The target is a chagasin domain-containing protein (proteinase inhibitor I42) from Methanosarcina, or possibly one domain of it.

Target sequence: MQELEVLPPINAAVGEIFEISIPSNPSSTGYNCLLSEMPSCVYFVESTYVPDEPTIPGKGGTSNFKFVAVESGNGPIIFHSVKFSQPLDILEPTPMQQRFVIVE

Starting nanobody, numbered sequentially along the chain: QVKLEESGGGLVQAGRSLRLSCAASEHIPSDYLMGWFRQAPGKERESVAVILESKGIRSYADSVKGRFTISRDNAKKTLYLQMNSLKPEDTAVYYCAAVARGEIGFGSWGQGTQVTVSS

Structure prediction before any mutation:
């Protein structure tokens, strides 16, 4: 189930580590949250997945993505919901999830 | 391809220091982000410190700022983490990793080195 939220841009200083958390349920839907684009002013550091409790088959969780801001700039960090099958299937109108980042 | 190997962990009393080393099998370019990560039992892995030599950036998790220092010795192909004023909450397995700009995900992760801080 998708919820629409209006979120302000992430403001980061050069050298700052920041996170983006995205709800996801790959075991139930077959769709994974994949990082697909980021501006050159950040480096991707790591992602982790934290299942919702209780941990049972089909229950969702949260995908956490960490970045470091490395130079002044701005742009969107973009995530897609992707089903790994043959052929590759992208659910429409599943939105790209994005968060704009501003690095100063 | 590039192998990273952590060493220098051990059992240490709170308030003391340790220095971790991460030896690389070959030179890692200055525009790769290198970092130290840790995972305590029952917790998710967290980044501890990162270094981007090409931009002169060294960045730290809030929990370690002022106590830990990341550094890199290119001649020795080694990444270091100097850990001062250790606390029991620093107890974890520590890992190093490297990633190029635009890459999603770090390459190989070593087996890690255990750091245990007793009070």

None of these binders has been made or assayed, and every structure and outcome is a computed prediction.

The first candidate carries I104F, in CDR3, and scores above the starting design. Isoleucine at this position touches only the target's L35, whereas phenylalanine lies along L35, S36, E37 and M38. A broad, flat ring probably covers this strand and the loop after it more fully than a short branched chain can. The binder's framework residue S47 also gains a hydrogen bond to target E46. The change is kept.

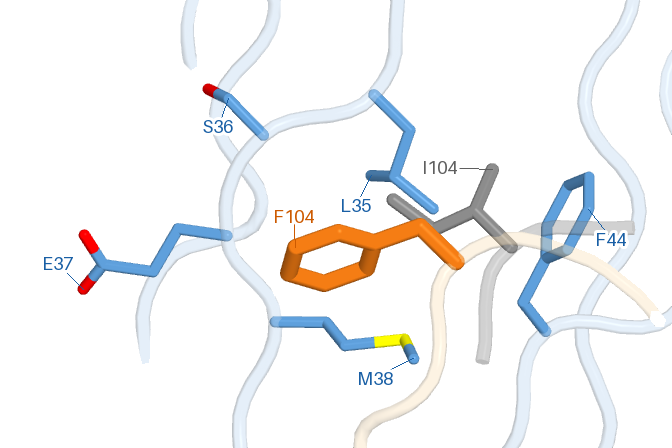
I104F beside target residues L35 to M38 and F44, with the old side chain in gray, the new one in orange and the target's residues in blue. Only one of the repeated predictions is pictured each time, with dashes for its possible hydrogen bonds; only those that persist from model to model count as bonds in the text.

With K55Y/F104H, the candidate scores far below the best design so far, and no reliable bound structure emerges. In CDR2, K55 forms a salt bridge with target E71, which a neutral tyrosine cannot replace. Histidine at 104 retains a ring, but a smaller and more polar one for the surface around target L35 and M38. Either change could be responsible.

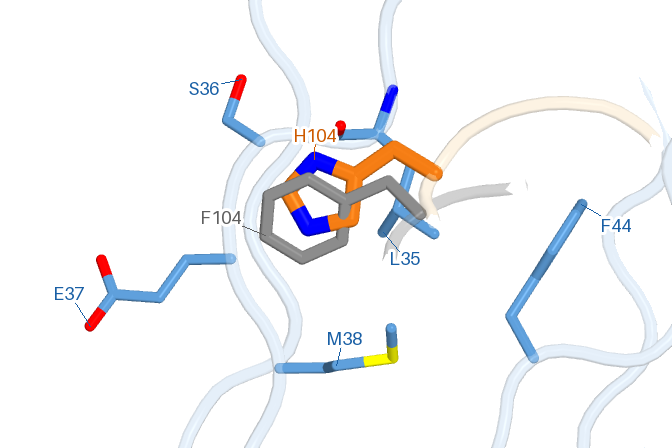
F104H with target residues L35, S36, E37, M38 and F44.

L33T/I57V also scores far below the best design so far. L33, in CDR1, rests against the target's Y43 and V68, while I57, in CDR2, meets its V14, G15 and V70. Both changes shorten a hydrophobic side chain, and threonine adds a hydroxyl at a largely nonpolar site. The complex is too uncertain to show which matters more.

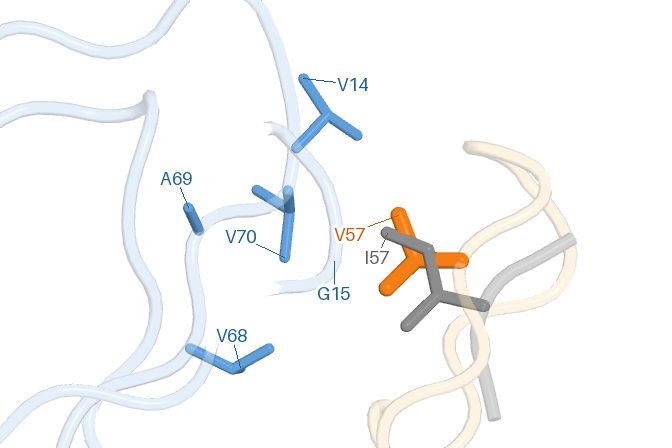
I57V with target residues V14, G15 and V68 to V70.

The next candidate, L33W/G102I, scores far below the best design so far and has no dependable placement on the target. Both changes add bulk. Tryptophan may be too large for the space that leucine occupies beside target Y43 and V68, and isoleucine puts a branched side chain in CDR3 where glycine only grazes target M38.

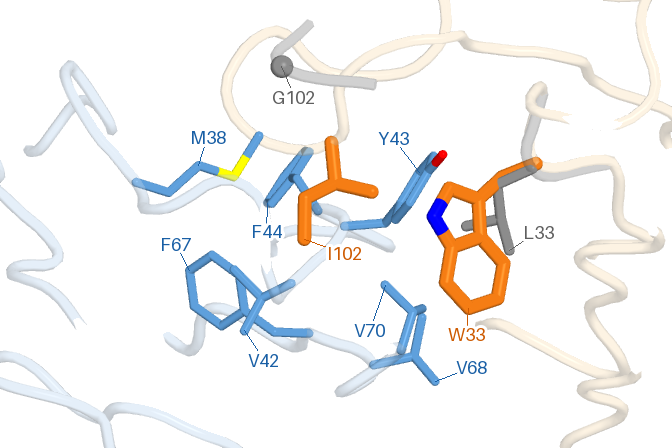
L33W/G102I laid onto the earlier design's pose, near target residues including M38, Y43, V68 and V70.

Taken alone, G102I again scores far below the best design so far, with no trustworthy binding mode. This change is therefore damaging without any help from tryptophan at 33. Since the glycine hardly meets target M38, lost contact is an unlikely cause. More probably, CDR3 needs either the backbone freedom of glycine or the room left by its missing side chain.

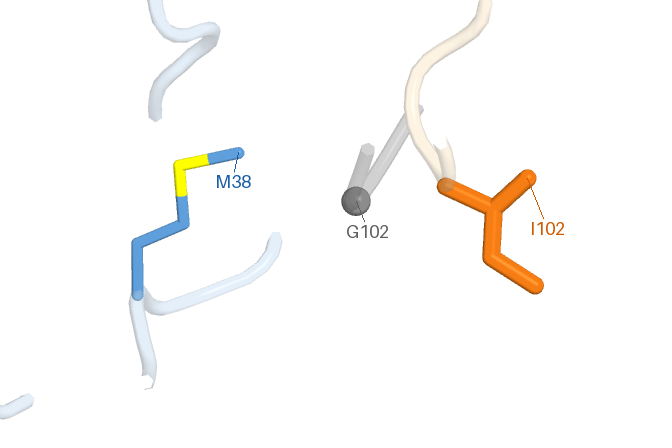
G102I beside target residue M38.

L33I/F106I yields a candidate that scores far below the best design so far. Before the changes, L33 contacts target Y43 and V68, and F106 in CDR3 contacts target V45; afterward, the binder cannot be placed with confidence. Both sites remain hydrophobic, which suggests that shape matters at one or both. Isoleucine branches next to the backbone and fills space differently from leucine or phenylalanine.

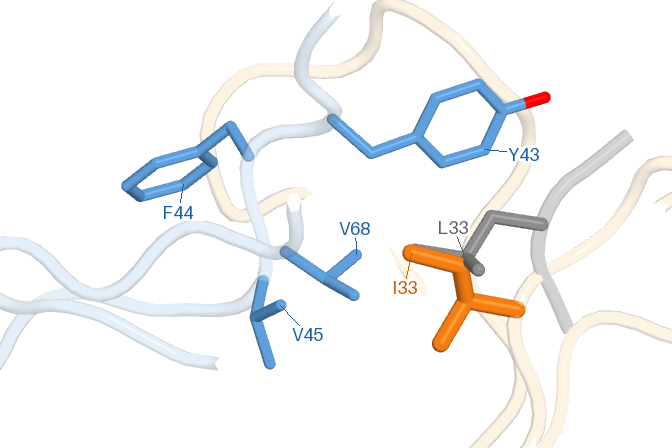
L33I with target residues Y43, F44, V45 and V68.

When L33R/F104V is introduced, the design scores far below the best so far and the predicted complex becomes unreliable. Arginine brings a charge to the nonpolar patch at target Y43 and V68. Valine is smaller even than the original isoleucine at 104, so it is unlikely to span target L35 to M38. Both are plausible costs, and this pairing cannot separate them.

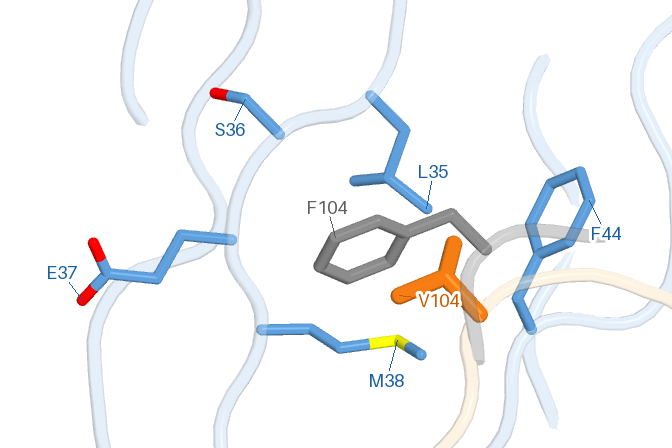
F104V, with the variant laid onto the earlier design's pose, beside target residues L35 to M38 and F44.

L33S/L52Y likewise scores far below the best design so far, without a convincing bound arrangement. The two leucines share target Y43, with L33 also reaching V68 and L52, in CDR2, reaching V70. Serine removes most of one hydrophobic side chain, while tyrosine makes the other longer and more rigid. Together they may spoil the fit around the target's tyrosine.

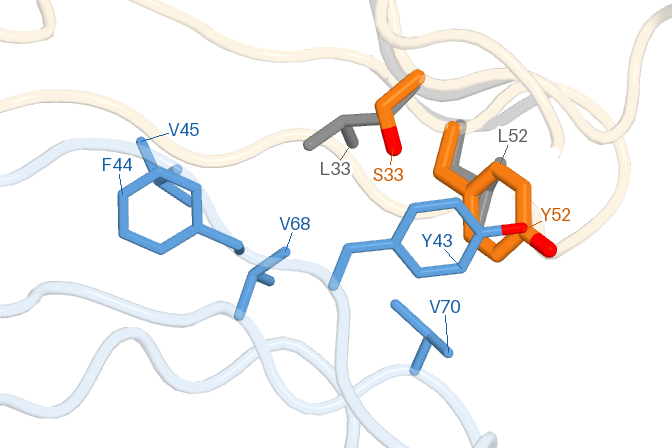
L33S/L52Y laid onto the earlier design's pose, with target residues Y43 to V45, V68 and V70.

A pair of CDR3 changes, V99Q/E103S, scores above the best design so far. V99 only brushes target Y43 and F44, whereas the longer glutamine settles against Y43. E103 has marginal contact with target M38 and F44, and serine has no persistent contact, but it removes a negative charge near an acidic target, which may help. Elsewhere, binder S47 gains a hydrogen bond to target K66 and binder V50 meets target V68. Binder R101 loses its contacts with target S40 and Y43, and K55 keeps its salt bridge to E71 with less packing. Neither change can be credited separately, and both are carried forward.

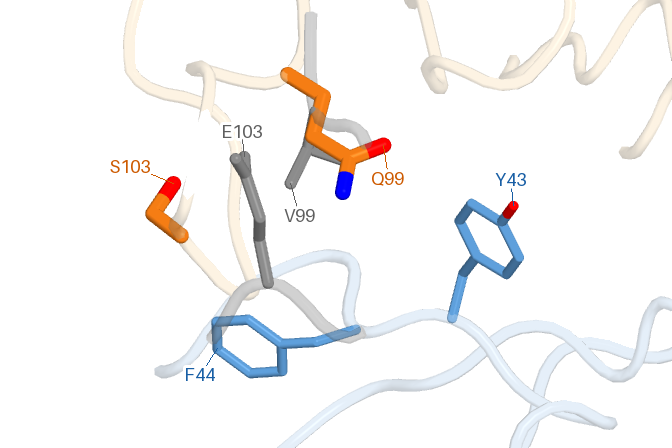
V99Q/E103S with target residues Y43 and F44.

The single change V50I, in CDR2, scores far below this new best design. Valine sits against target V68, but isoleucine contacts V45 instead. Neighboring interactions disappear too: binder L33 leaves target V68, S47 loses its bond to K66, and I57 leaves G15. One extra methylene group seems enough to unsettle a closely fitted part of the interface.

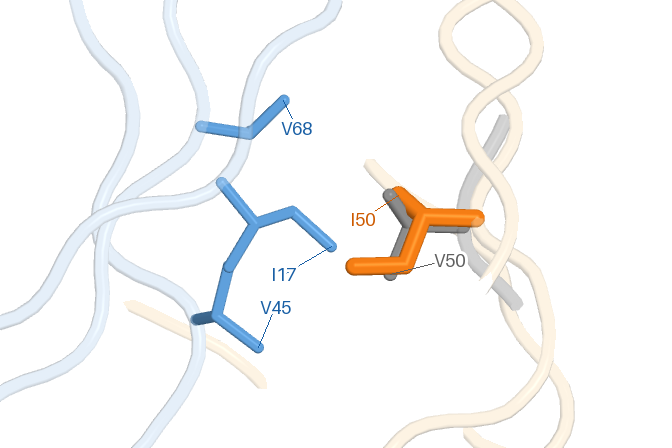
V50I with target residues I17, V45 and V68.

K55R/S59W scores far below the best design so far. Arginine preserves the salt bridge to target E71 and also packs against that residue. At 59, serine donates a hydrogen bond to the backbone of target G15 and touches I17; tryptophan contacts E16 and I17 but gives up the bond. Binder F37 and V50 lose contact with target V45 and V68, respectively, and S47 loses its backbone hydrogen bond with E46. The bulky tryptophan is the likelier culprit, although it is not tried alone.

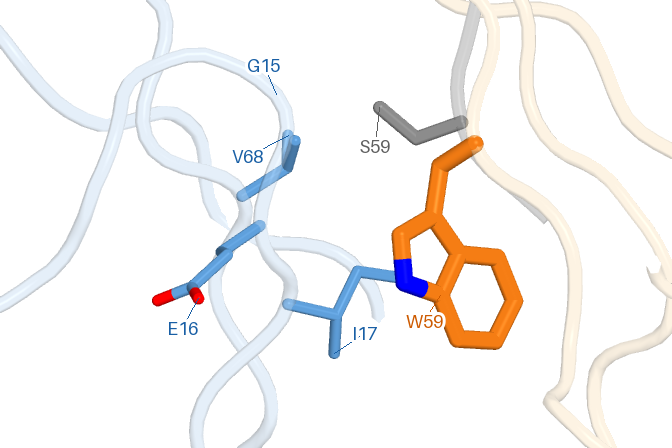
S59W with target residues G15, E16, I17 and V68.

The candidate with D31N/F106G scores about level with the best design so far and is not adopted. D31, in CDR1, makes a backbone hydrogen bond with target Y43, which asparagine only skims. Glycine at 106 gives up the contact with target V45. Binder L33 moves from Y43 and V68 onto V45, and S47 loses a hydrogen bond to E46, while binder R45 gains a salt bridge to target E46 and K55 reaches V70. These gains may offset the losses, so the ring at 106 does not appear indispensable.

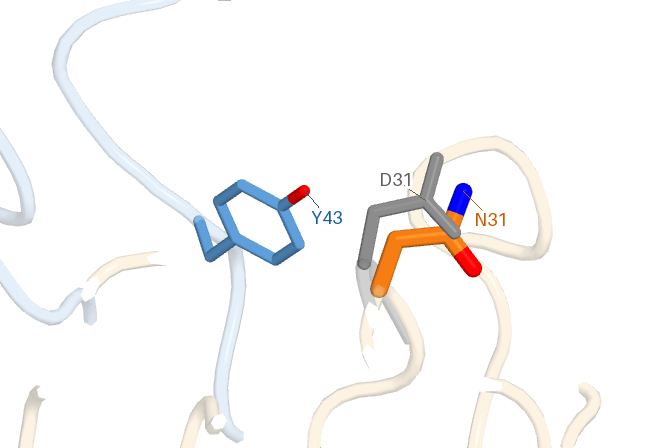
D31N beside target residue Y43.

On its own, F104N scores below the best design so far. In that design, phenylalanine covers target L35, S36, M38 and F44, and asparagine retains only M38. The hydrogen bond from binder S47 to target K66 is lost as well. This isolated change supports the inference that position 104 benefits from a broad nonpolar surface, which a small amide cannot supply.

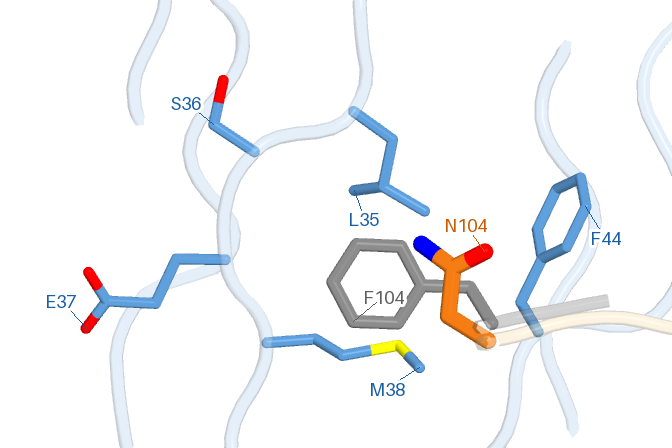
F104N with target residues L35 to M38 and F44.

S59V/F104L scores far below the best design so far, leaving the binder's position unresolved. Valine lacks the hydroxyl with which S59 bonds to the backbone of target G15. Leucine keeps 104 hydrophobic but lacks the flat face that lies over target L35, S36, M38 and F44. Because even asparagine at 104 causes a smaller decline, the change at 59 probably contributes.

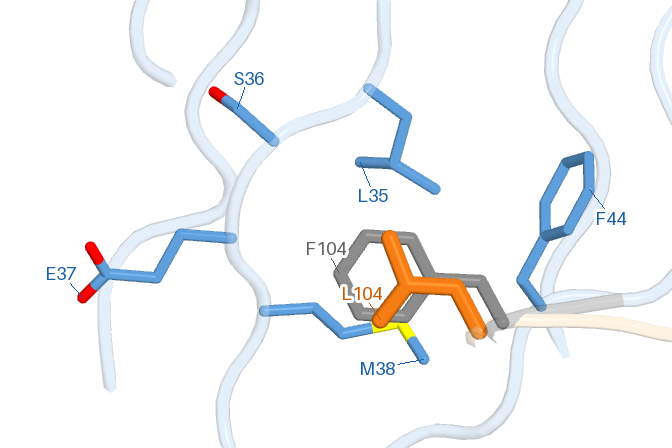
F104L with target residues L35 to M38 and F44.

With L33F/F106Y, the design scores below the best so far. F33 keeps leucine's contacts with target Y43 and V68 and adds V45. Y106 stays against V45 and forms a hydrogen bond to its backbone. Binder Q99 gains a bond to the backbone of target F44, and R101 and K55 make new contacts with E71, a salt bridge in the case of R101. However, framework F37 loses target V45 and E46, and S47 loses K66. The larger residues may displace the framework, though the contacts do not clearly explain the result. Added interactions need not mean a better design.

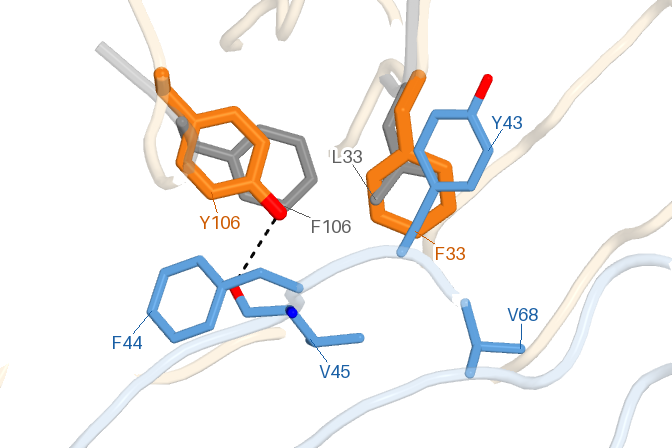
L33F/F106Y with target residues Y43, F44, V45 and V68.

K55Y, now without a partner change, scores far below the best design so far and gives no credible complex. Tyrosine replaces a flexible, positively charged side chain with a stiff, neutral ring and cannot form the salt bridge to target E71. That charge pair probably helps to locate CDR2, and this change alone could account for the earlier result with K55Y/F104H.

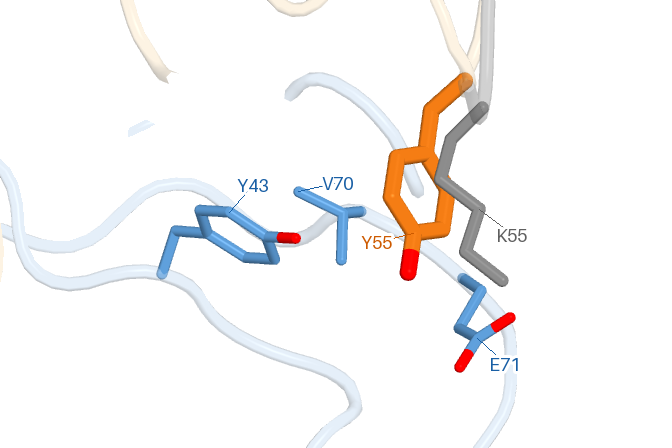
K55Y with target residues Y43, V70 and E71.

I57V/A100R scores above the best design so far, and both changes are kept. Valine retains isoleucine's contact with target V70 but no longer reaches G15. Neither alanine nor arginine at 100, in CDR3, makes a lasting contact with the target. Binder K55 now packs against target V70 and E71, and Q99 exchanges its contact with Y43 for a hydrogen bond to the backbone of F44. Arginine might shape the loop or complement the target's negative charge, but the contacts do not establish either. That valine is accepted here casts suspicion on L33T in the earlier L33T/I57V candidate.

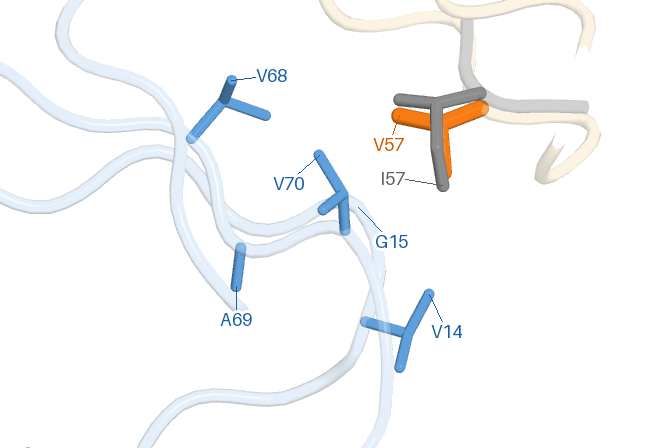
I57V with target residues V14, G15 and V68 to V70.

The best design overall combines I57V, V99Q, A100R, E103S and I104F. It scores far above the starting nanobody, and its interface is predicted with moderate confidence.

Final sequence: QVKLEESGGGLVQAGRSLRLSCAASEHIPSDYLMGWFRQAPGKERESVAVILESKGVRSYADSVKGRFTISRDNAKKTLYLQMNSLKPEDTAVYYCAAQRRGSFGFGSWGQGTQVTVSS

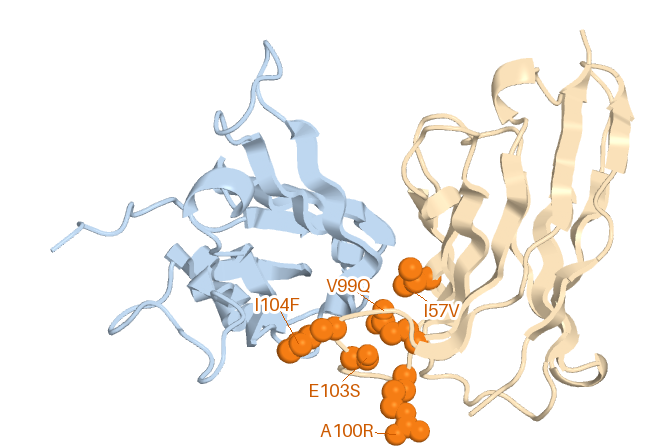
The whole final complex, with the target in pale blue, the binder in pale orange and the side chains that differ from the start as orange spheres.

For this target, the predictions favor closely fitted hydrophobic side chains over Y43, V68 and V70, supplied by the binder's L33, V50, L52 and V57. Valine suits 50 better than isoleucine. No candidate that replaces L33 scores above its parent, though each also carries a second change. The target's L35 to M38 stretch favors a broad aromatic side chain at 104, where phenylalanine is better than isoleucine or asparagine.

Around these contacts, the predictions favor a positive charge at binder position 55 facing target E71, and a small hydrogen-bond donor at 59 for the backbone of G15. The framework takes part too, with S47 bonding to target E46 and K66, and F37 resting on E46. In CDR3, glycine is preferred at 102, and Q99, which bonds to the backbone of target F44, is favored in combination with S103. R100 is supported only together with V57, while D31 and F106 appear more open to change. The main things to avoid are extra bulk at 50 or 102, a neutral ring at 55, a small polar residue at 104 and, less certainly, loss of the serine at 59.